Client: The target is a DUF2187 domain-containing protein from Bacillota, possibly just one domain of it, and the binder is an antibody Fv.

Target: MGQIVEFTMEREGLVKEGDRVELKEDCASTMSGQMYYYTIKDAIAMSSNLKRPLKKLSGTVIKVEPQISIYMVSVEIDEE

Starting antibody: VH: QVQLQESGPGLVKPSETLSLTCTVSGFSVSDYNLHWVRQAPGKGLEWLGVINYKGKTAYNTPFTSRLTISVDTSKNQFSLKLSSVTAADTAVYYCARWQDLALDHWGQGTLVTVSS VL: EIVLTQSPDFQSVTPKEKVTITCRASQSGIYIMHWYQQKPDQSPKLLIKHVSELESGIPSRFSGSGSGTDFTLTINSLEAEDAATYYCQQQYYDYITFGQGTKLEIK

A model of the two together, with the target as the first chain:
């Protein structure tokens, strides 16, 4: 089972459960080293920061949970 | 060009309802999440609430009983009503558009003074 | 509620100096952190989004960093026009909070 990463998505329907997605990686420098965050390509969806980079930049959407102003998306990252 | 402009009375009496309108251009109010933020004189920014592109609202906890945000798509406007105001509600009120997970465009702000 | 605490509240600075402003969140797991600039008598302007991404048209002397609870805005070579109040902003689920602000003045 691959790592599950949560994303904050701006709009309904940009992705749905079962979708295959690809991620863009970005880095931010911190006092304790590099931090990594990810966006779902074409979905205006951004992850929390991670201390270690993901080994794969693709995965499957396993959950979309609506809120009022955002949608919480869970993606299971592909295994090596 | 994206623009937002607040309008409404600059003076409101205590216990009355503060009512403001944000008129937008360069986009449709039905396509974006739209926010109200205020700033008391000499103080910081305070988020009031949001109306999403589907017409649903979320309000900052202290305001849930007094705040109403609404949209009028035919006029391309959205509005704020804050009931039972006191002097603590004196502030500059801003409307703002939310895009790319950020408040990317803000109105000029309008000062509302709550005074007898 | 997530509280954002900025440091310092106020700083008097000389042009060309490097300026660092911090923003500390009361909880970890922040997904969204942005920075806004508010010049005197103006509305706030989006400066940095997503921790470190400069908004279009923002000079490269501005940068952002951070993770977990600790976030930083840096101005690498301050210019007179940078005299302003700076706010960090987070969103957690549907709720937005701002830091209390950091005011920079030019000596």
């Amino acid at each position: 089972m691959g790592q599950i990463v949560e994303f904050t998505m701006e709009r309904e329907g940009l992705v749905k459960e079962g979708d295959r997605v690809e991620l863009k990686e970005d880095c931010a420098s911190t006092m304790s080293g590099q931090m990594y965050y990810y966006t779902i390509k074409d979905a205006i969806a951004m992850s929390s920061n991670l201390k270690r980079p993901l080994k794969k930049l693709s995965g499957t959407v396993i959950k979309v949970e609506p809120q009022i102003s955002i949608y919480m998306v869970s993606v299971e990252i592909d295994e090596e | 060009q994206v623009q937002l402009q607040e309008s409404g009375p600059g003076l409101v009496k205590p216990s009355e309802t503060l009512s403001l309108t944000c008129t937008v251009s360069g986009f449709s109010v039905s396509d974006y999440n739209l926010h109200w933020v205020r700033q008391a004189p000499g103080k910081g920014l305070e988020w009031l609430g949001v109306i999403n592109y589907k017409g649903k609202t979320a309000y900052n906890t202290p305001f849930t009983s007094r705040l109403t945000i609404s949209v009028d798509t035919s006029k391309n406007q959205f509005s704020l009503k804050l009931s039972s105001v006191t002097a603590a509600d004196t502030a500059v009120y801003y409307c703002a558009r939310w895009q790319d997970l950020a408040l990317d465009h803000w109105g000029q702000g309008t000062l509302v003074t709550v005074s007898s | 509620e997530i509280v954002l605490t900025q440091s310092p509240d106020f700083q008097s600075v000389t042009p060309k100096e490097k300026v660092t402003i911090t923003c500390r969140a009361s909880q970890s797991g922040i997904y969204i952190m942005h920075w806004y600039q508010q010049k005197p008598d103006q509305s706030p302007k989006l400066l940095i989004k997503h921790v470190s991404e400069l908004e279009s048209g923002i000079p490269s002397r501005f940068s952002g960093s951070g993770s977990g609870t600790d976030f930083t805005l840096t101005i690498n070579s301050l210019e007179a026009e940078d005299a302003a109040t700076y706010y960090c902003q987070q969103q957690y689920y549907d709720y937005i909070t701002f830091g209390q602000g950091t005011k920079l003045e030019i000596k």

Where is the site?

Consultant: Numbering each chain sequentially, the antibody covers target loops E10–E12 and Q67–I70, plus a patch including T8, Y37 and M46. All structures and binding effects here are computational predictions, with no experimental measurements behind them. Each mutant is compared with the parent, the best design so far.

Client: What about heavy-chain Y53R/A58G with light-chain Y31H/V51A?

Consultant: The set is predicted to be about neutral, so the parent stays. Heavy-chain R53 gives up tyrosine's hydrogen bonds to target E12 and Y71 and puts positive charge beside target R11. Light-chain H31 hydrogen-bonds to target T8 instead of E6, and new light-chain contacts with target N49 may offset the losses.

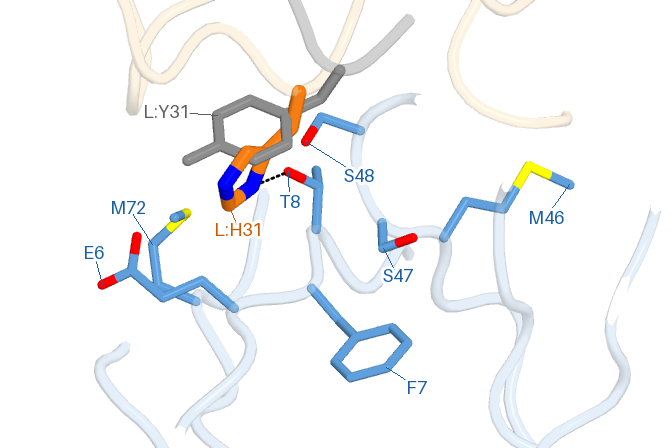
Light-chain Y31H near target E6, T8 and M72, with the old side chain gray, the new orange and the target blue. Dashes in these pictures mark polar contacts in a single prediction; the text goes by what most predictions agree on, which may be fewer bonds.

Client: And light-chain I32L alone?

Consultant: It ranks better and becomes the parent. Both side chains rest against target T8 from CDR-L1. Elsewhere, heavy-chain L101 gains contact with target I44, while light-chain Y31 loses target E6 and M72. Leucine's shape may fit better, but the contacts don't clearly explain the gain.

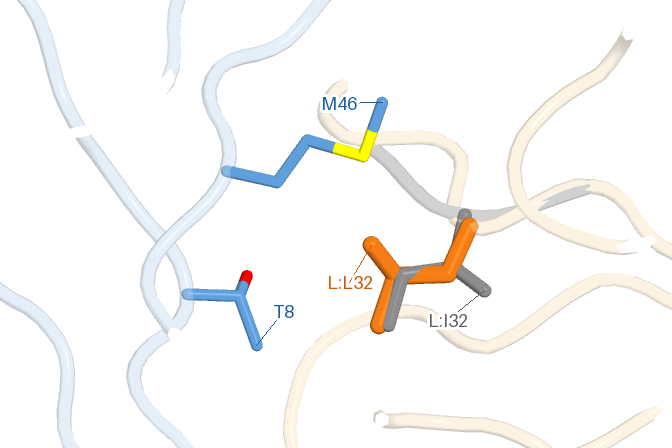
Light-chain I32L near target T8 and M46.

Client: What does heavy-chain N52D do?

Consultant: Predicted affinity decreases sharply. This CDR-H2 asparagine hydrogen-bonds to the backbone of target I68, whereas aspartate only lies against S69. Aspartate is similar in size but charged and lacks the amide donor, which probably explains the loss.

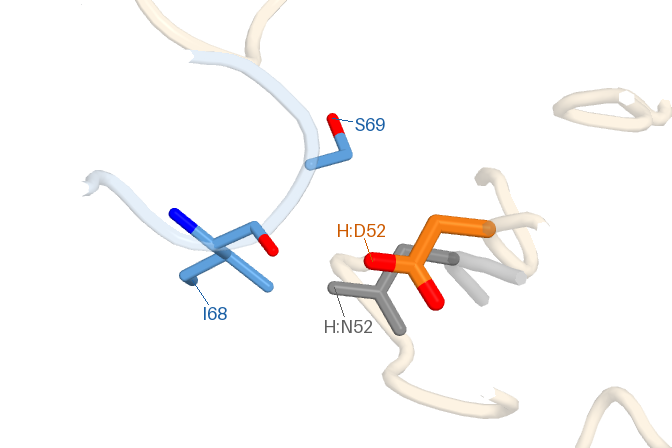
Heavy-chain N52D near target I68 and S69.

Client: How about heavy-chain W98F/A102P with light-chain L32G/M33L?

Consultant: That mutant ranks far worse. In the parent, heavy-chain W98 meets target E10 and I70, and light-chain L32 meets T8. The mutant cannot be placed reliably, so its contacts offer no explanation, though proline and glycine could disturb the loops.

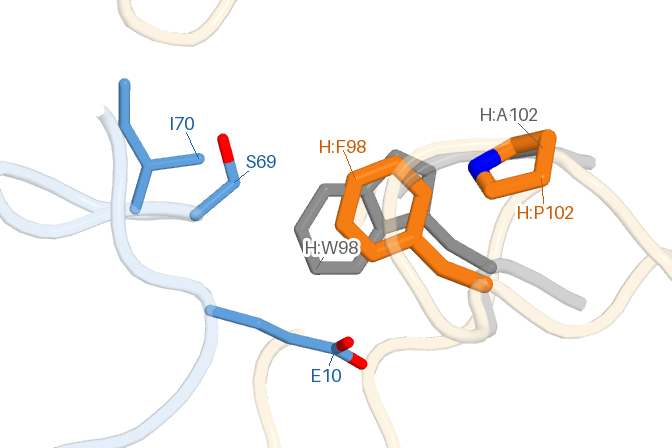
Heavy-chain W98F/A102P with target E10, S69 and I70.

Client: And heavy-chain D31L/Y32V/Y53M with light-chain I30L?

Consultant: These are predicted to impair binding. Heavy-chain position 31 loses its backbone hydrogen bond to target R11, and methionine cannot replace tyrosine's bonds to target E12 and Y71. Light-chain L30 also loses isoleucine's packing against target E6 and M72. Any of these could contribute.

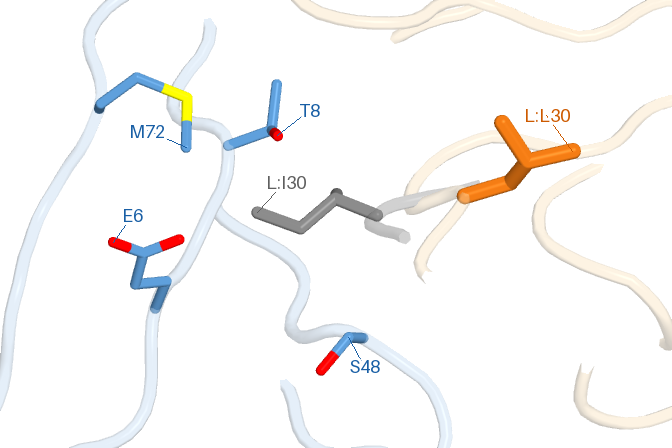
Light-chain I30L near target E6, S48 and M72.

Client: What of heavy-chain W98F with light-chain I30S/H50Y/E53T?

Consultant: Predicted affinity increases, making this the parent. In light-chain CDR-L2, Y50 contacts target Y37 as well as M46, and T53 hydrogen-bonds to Y37 where glutamate had no lasting contact. Heavy-chain F98 keeps tryptophan's partners, while light-chain S30 loses most of isoleucine's packing. Engaging target Y37 plausibly helps, but no mutation is isolated.

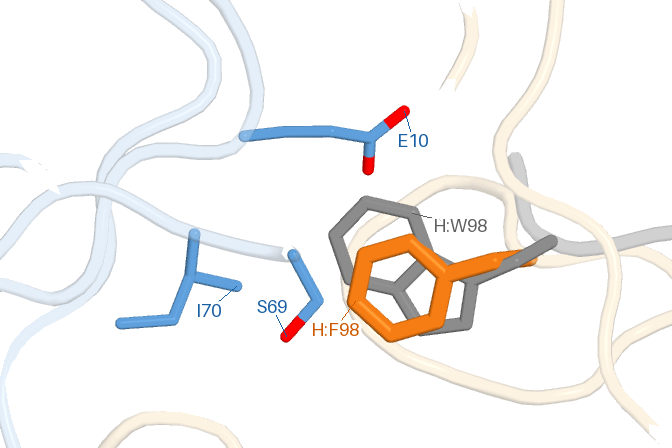
Heavy-chain W98F near target E10 and I70.

Client: Suppose we take heavy-chain D31E/L101R with light-chain S30N/D94Y?

Consultant: That is predicted to be strongly deleterious. No dependable complex emerges, so the only clues are what gets replaced: heavy-chain L101, lying against target T8 and E10, and light-chain D94, hydrogen-bonded to target I68 and S69. Bulkier residues may not fit there.

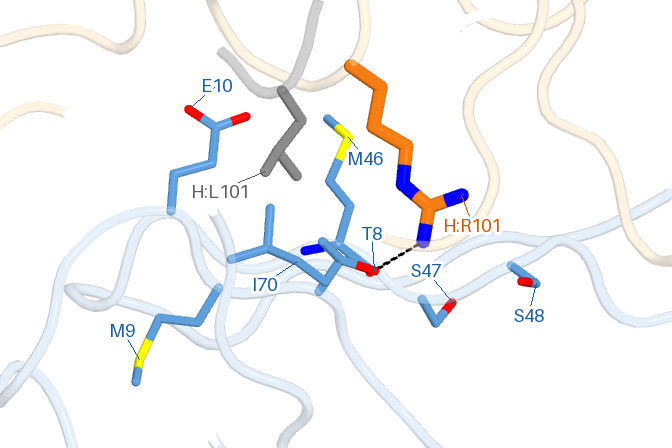
Heavy-chain L101R with target T8, E10 and M46.

Client: And light-chain S30I/L32G/Y50H/T53E?

Consultant: It ranks much worse. Glycine removes leucine's packing against target T8 and most of that against M46. The other mutations restore starting residues, losing tyrosine's packing and threonine's bond to target Y37, although light-chain H50 makes a backbone hydrogen bond there. Thinner coverage of this patch is a likely cause.

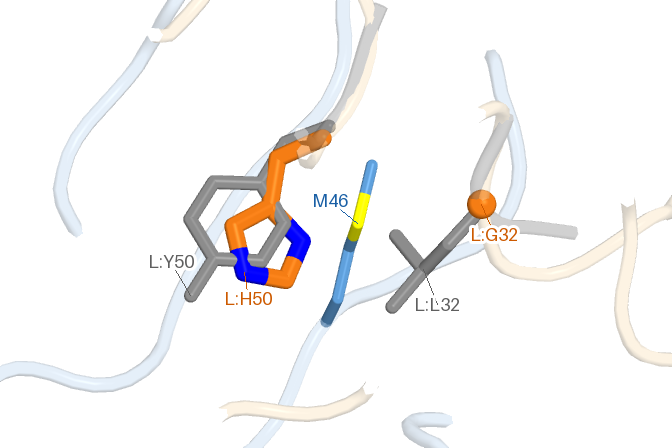
Light-chain Y50H/L32G near target M46, with the old binder laid onto the new pose.

Client: What about heavy-chain V50Y by itself?

Consultant: It is predicted to be very harmful. Tyrosine adds a hydrogen bond to valine's contact with target S69, but heavy-chain N33 loses its bond to that residue's backbone, and heavy-chain N52 and K56 stop packing against target I68. The large ring probably crowds its neighbours out of position.

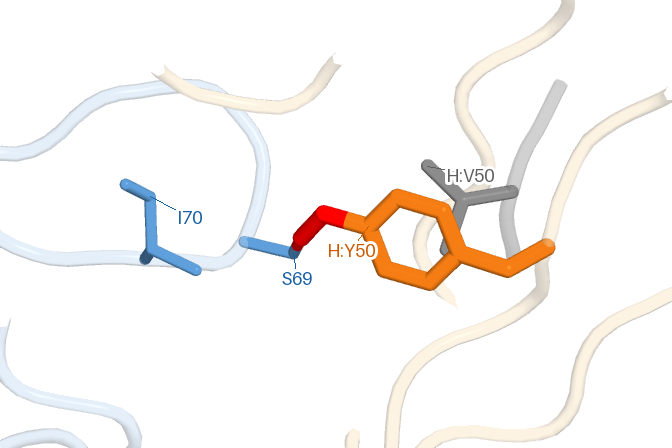
Heavy-chain V50Y near target S69 and I70.

Client: How does light-chain L32I/Y50L/Q91H/D94K fare?

Consultant: Predicted affinity decreases greatly. In CDR-L3, K94 still lies against target Q67 and I68 but loses aspartate's hydrogen bonds to I68 and S69; a lysine side chain cannot accept bonds from backbone amides. Light-chain positions 50 and 53 also let go of target Y37, so the cost may be shared.

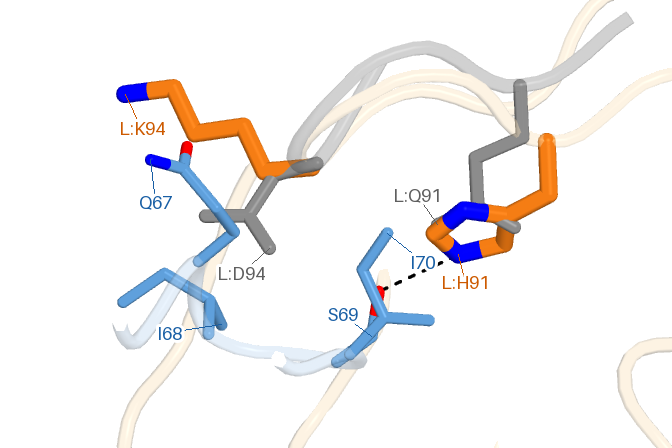
Light-chain D94K/Q91H near target Q67, I68, S69 and I70.

Client: And heavy-chain D31N/D100E/L101I with light-chain Y93R?

Consultant: It ranks about level, and the parent is kept. Light-chain R93 adds salt bridges to target E6 and E65, while heavy-chain E100 and I101 preserve the backbone bonds to target E10. However, heavy-chain N52 shifts from target I68 to S69, so gains and losses may cancel.

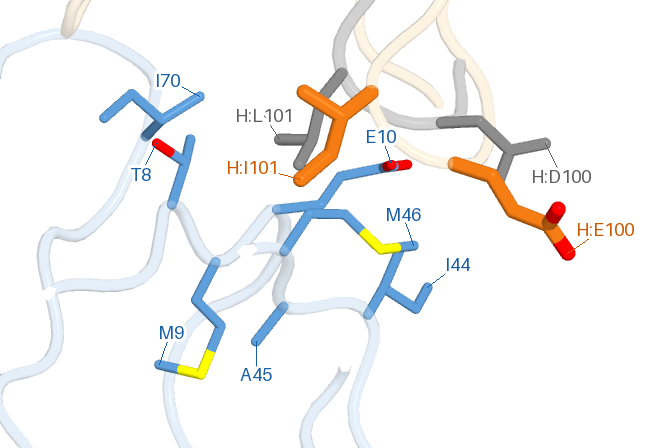
Heavy-chain L101I/D100E near target T8, E10, I44 and M46.

Client: What happens with heavy-chain A58M/L101R and light-chain Y50T/S52K?

Consultant: They are predicted to impair binding severely, and the antibody's placement becomes uncertain. Arginine again replaces the leucine beside target T8 and E10, and threonine removes the ring covering target Y37 and M46. Heavy-chain L101R is a suspect, but appears only alongside other mutations.

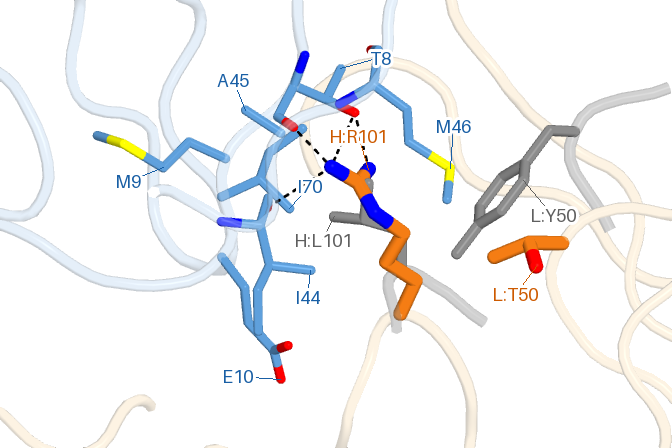
Heavy-chain L101R and light-chain Y50T with target T8, E10 and M46.

Client: How about heavy-chain A102V/D104A with light-chain Y31F/I96W?

Consultant: This combination is predicted to be beneficial and becomes the parent. Light-chain I96 had no stable target contact, whereas W96 touches and hydrogen-bonds to target S69; light-chain Q91 trades its S69 bond for packing against target I70. Light-chain F31 only grazes target S48, as tyrosine did, and neither heavy-chain position engages the target. Tryptophan is the most visible candidate, though the others could act indirectly.

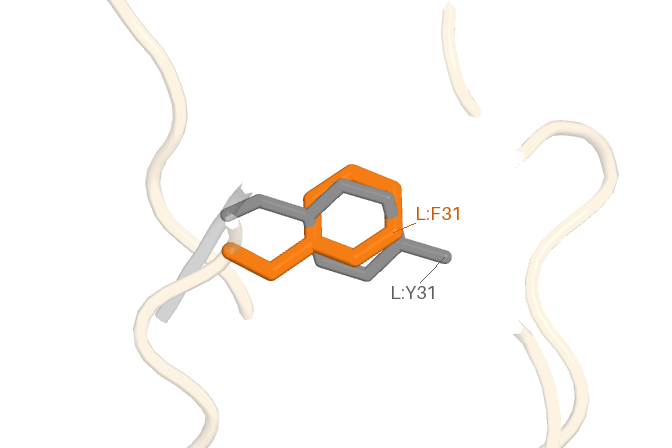
Light-chain Y31F, with no target residue close enough to draw.

Client: And heavy-chain N33D/Y53I with light-chain F31L/T53N?

Consultant: That ranks far worse. Heavy-chain D33 loses asparagine's bond to the target S69 backbone, echoing N52D, and heavy-chain I53 loses tyrosine's bond to the target E12 backbone. Light-chain N53 still bonds to target Y37, and light-chain L31 gains a backbone bond to S48, so the heavy-chain mutations look more costly.

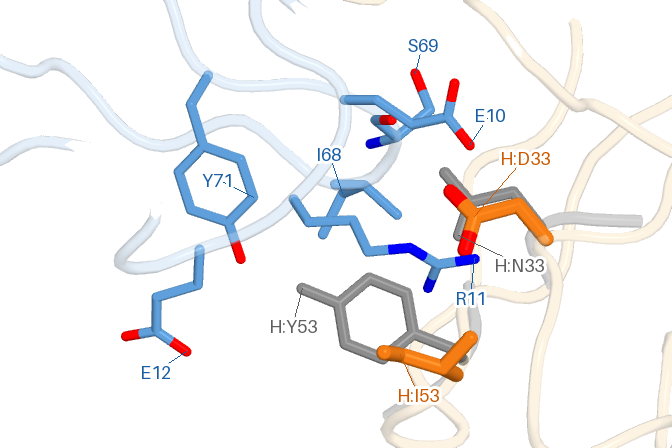
Heavy-chain Y53I/N33D near target R11, E12, I68 and S69.

Client: What about heavy-chain Y53W with light-chain S30F/Y50F/S52A?

Consultant: A large decrease in affinity is predicted. Heavy-chain W53 touches target E12 but loses the backbone bond and the R11 contact. Light-chain F30 loses the bond that serine makes to target E6 in this parent, while light-chain F50 keeps tyrosine's packing. The lost hydrogen bonds and added bulk may both matter.

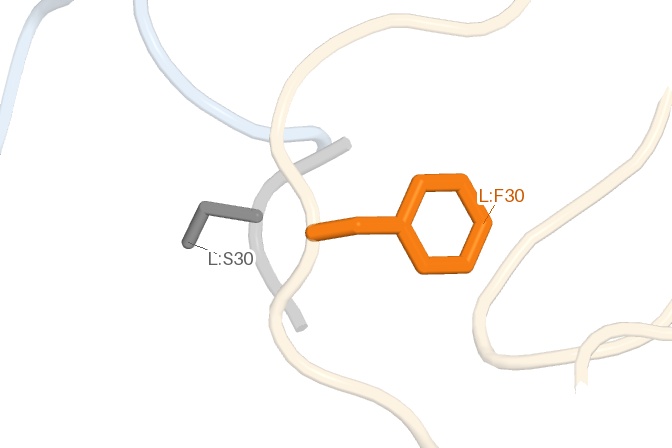
Light-chain S30F, with the old binder laid onto the new pose and no target residue close enough to draw.

Client: Which design ranks best overall?

Consultant: The current parent, which ranks far better than the start and has a confidently predicted interface. It carries heavy-chain W98F/A102V/D104A and light-chain I30S/Y31F/I32L/H50Y/E53T/I96W.

Its sequence: VH: QVQLQESGPGLVKPSETLSLTCTVSGFSVSDYNLHWVRQAPGKGLEWLGVINYKGKTAYNTPFTSRLTISVDTSKNQFSLKLSSVTAADTAVYYCARFQDLVLAHWGQGTLVTVSS VL: EIVLTQSPDFQSVTPKEKVTITCRASQSGSFLMHWYQQKPDQSPKLLIKYVSTLESGIPSRFSGSGSGTDFTLTINSLEAEDAATYYCQQQYYDYWTFGQGTKLEIK

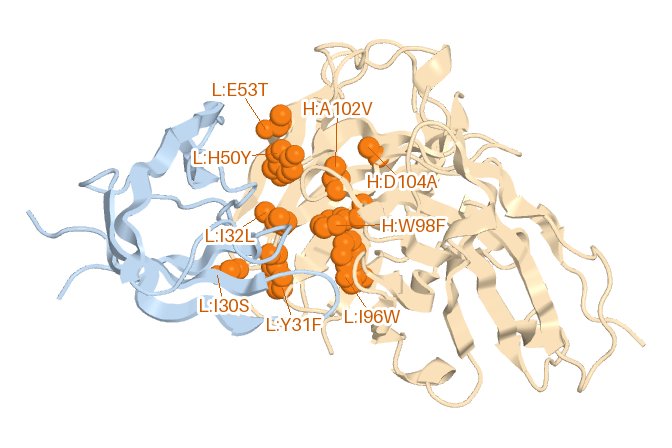
The final complex, target pale blue and binder pale orange, with side chains that differ from the start as orange spheres.

Client: So what does this target want from a binder?

Consultant: The predictions favor closely fitted hydrogen bonds around target I68 and S69: amides at heavy-chain 33 and 52, aspartate at light-chain 94 and probably tryptophan at light-chain 96. At target E10–E12, they favor backbone bonds from heavy-chain 31, 100 and 101, supported by heavy-chain F98, Y53 and the K54 salt bridge, although a mutant with arginine at 53 ranks level.

Across target T8, Y37 and M46, they favor leucine at light-chain 32, leucine or isoleucine at heavy-chain 101, an aromatic ring at light-chain 50 and a small polar residue at light-chain 53.

The clearest things to avoid are aspartate at heavy-chain 52 and a bulky ring at heavy-chain 50. Combined mutants also argue, less directly, against heavy-chain N33D or L101R, light-chain L32G and replacing light-chain D94.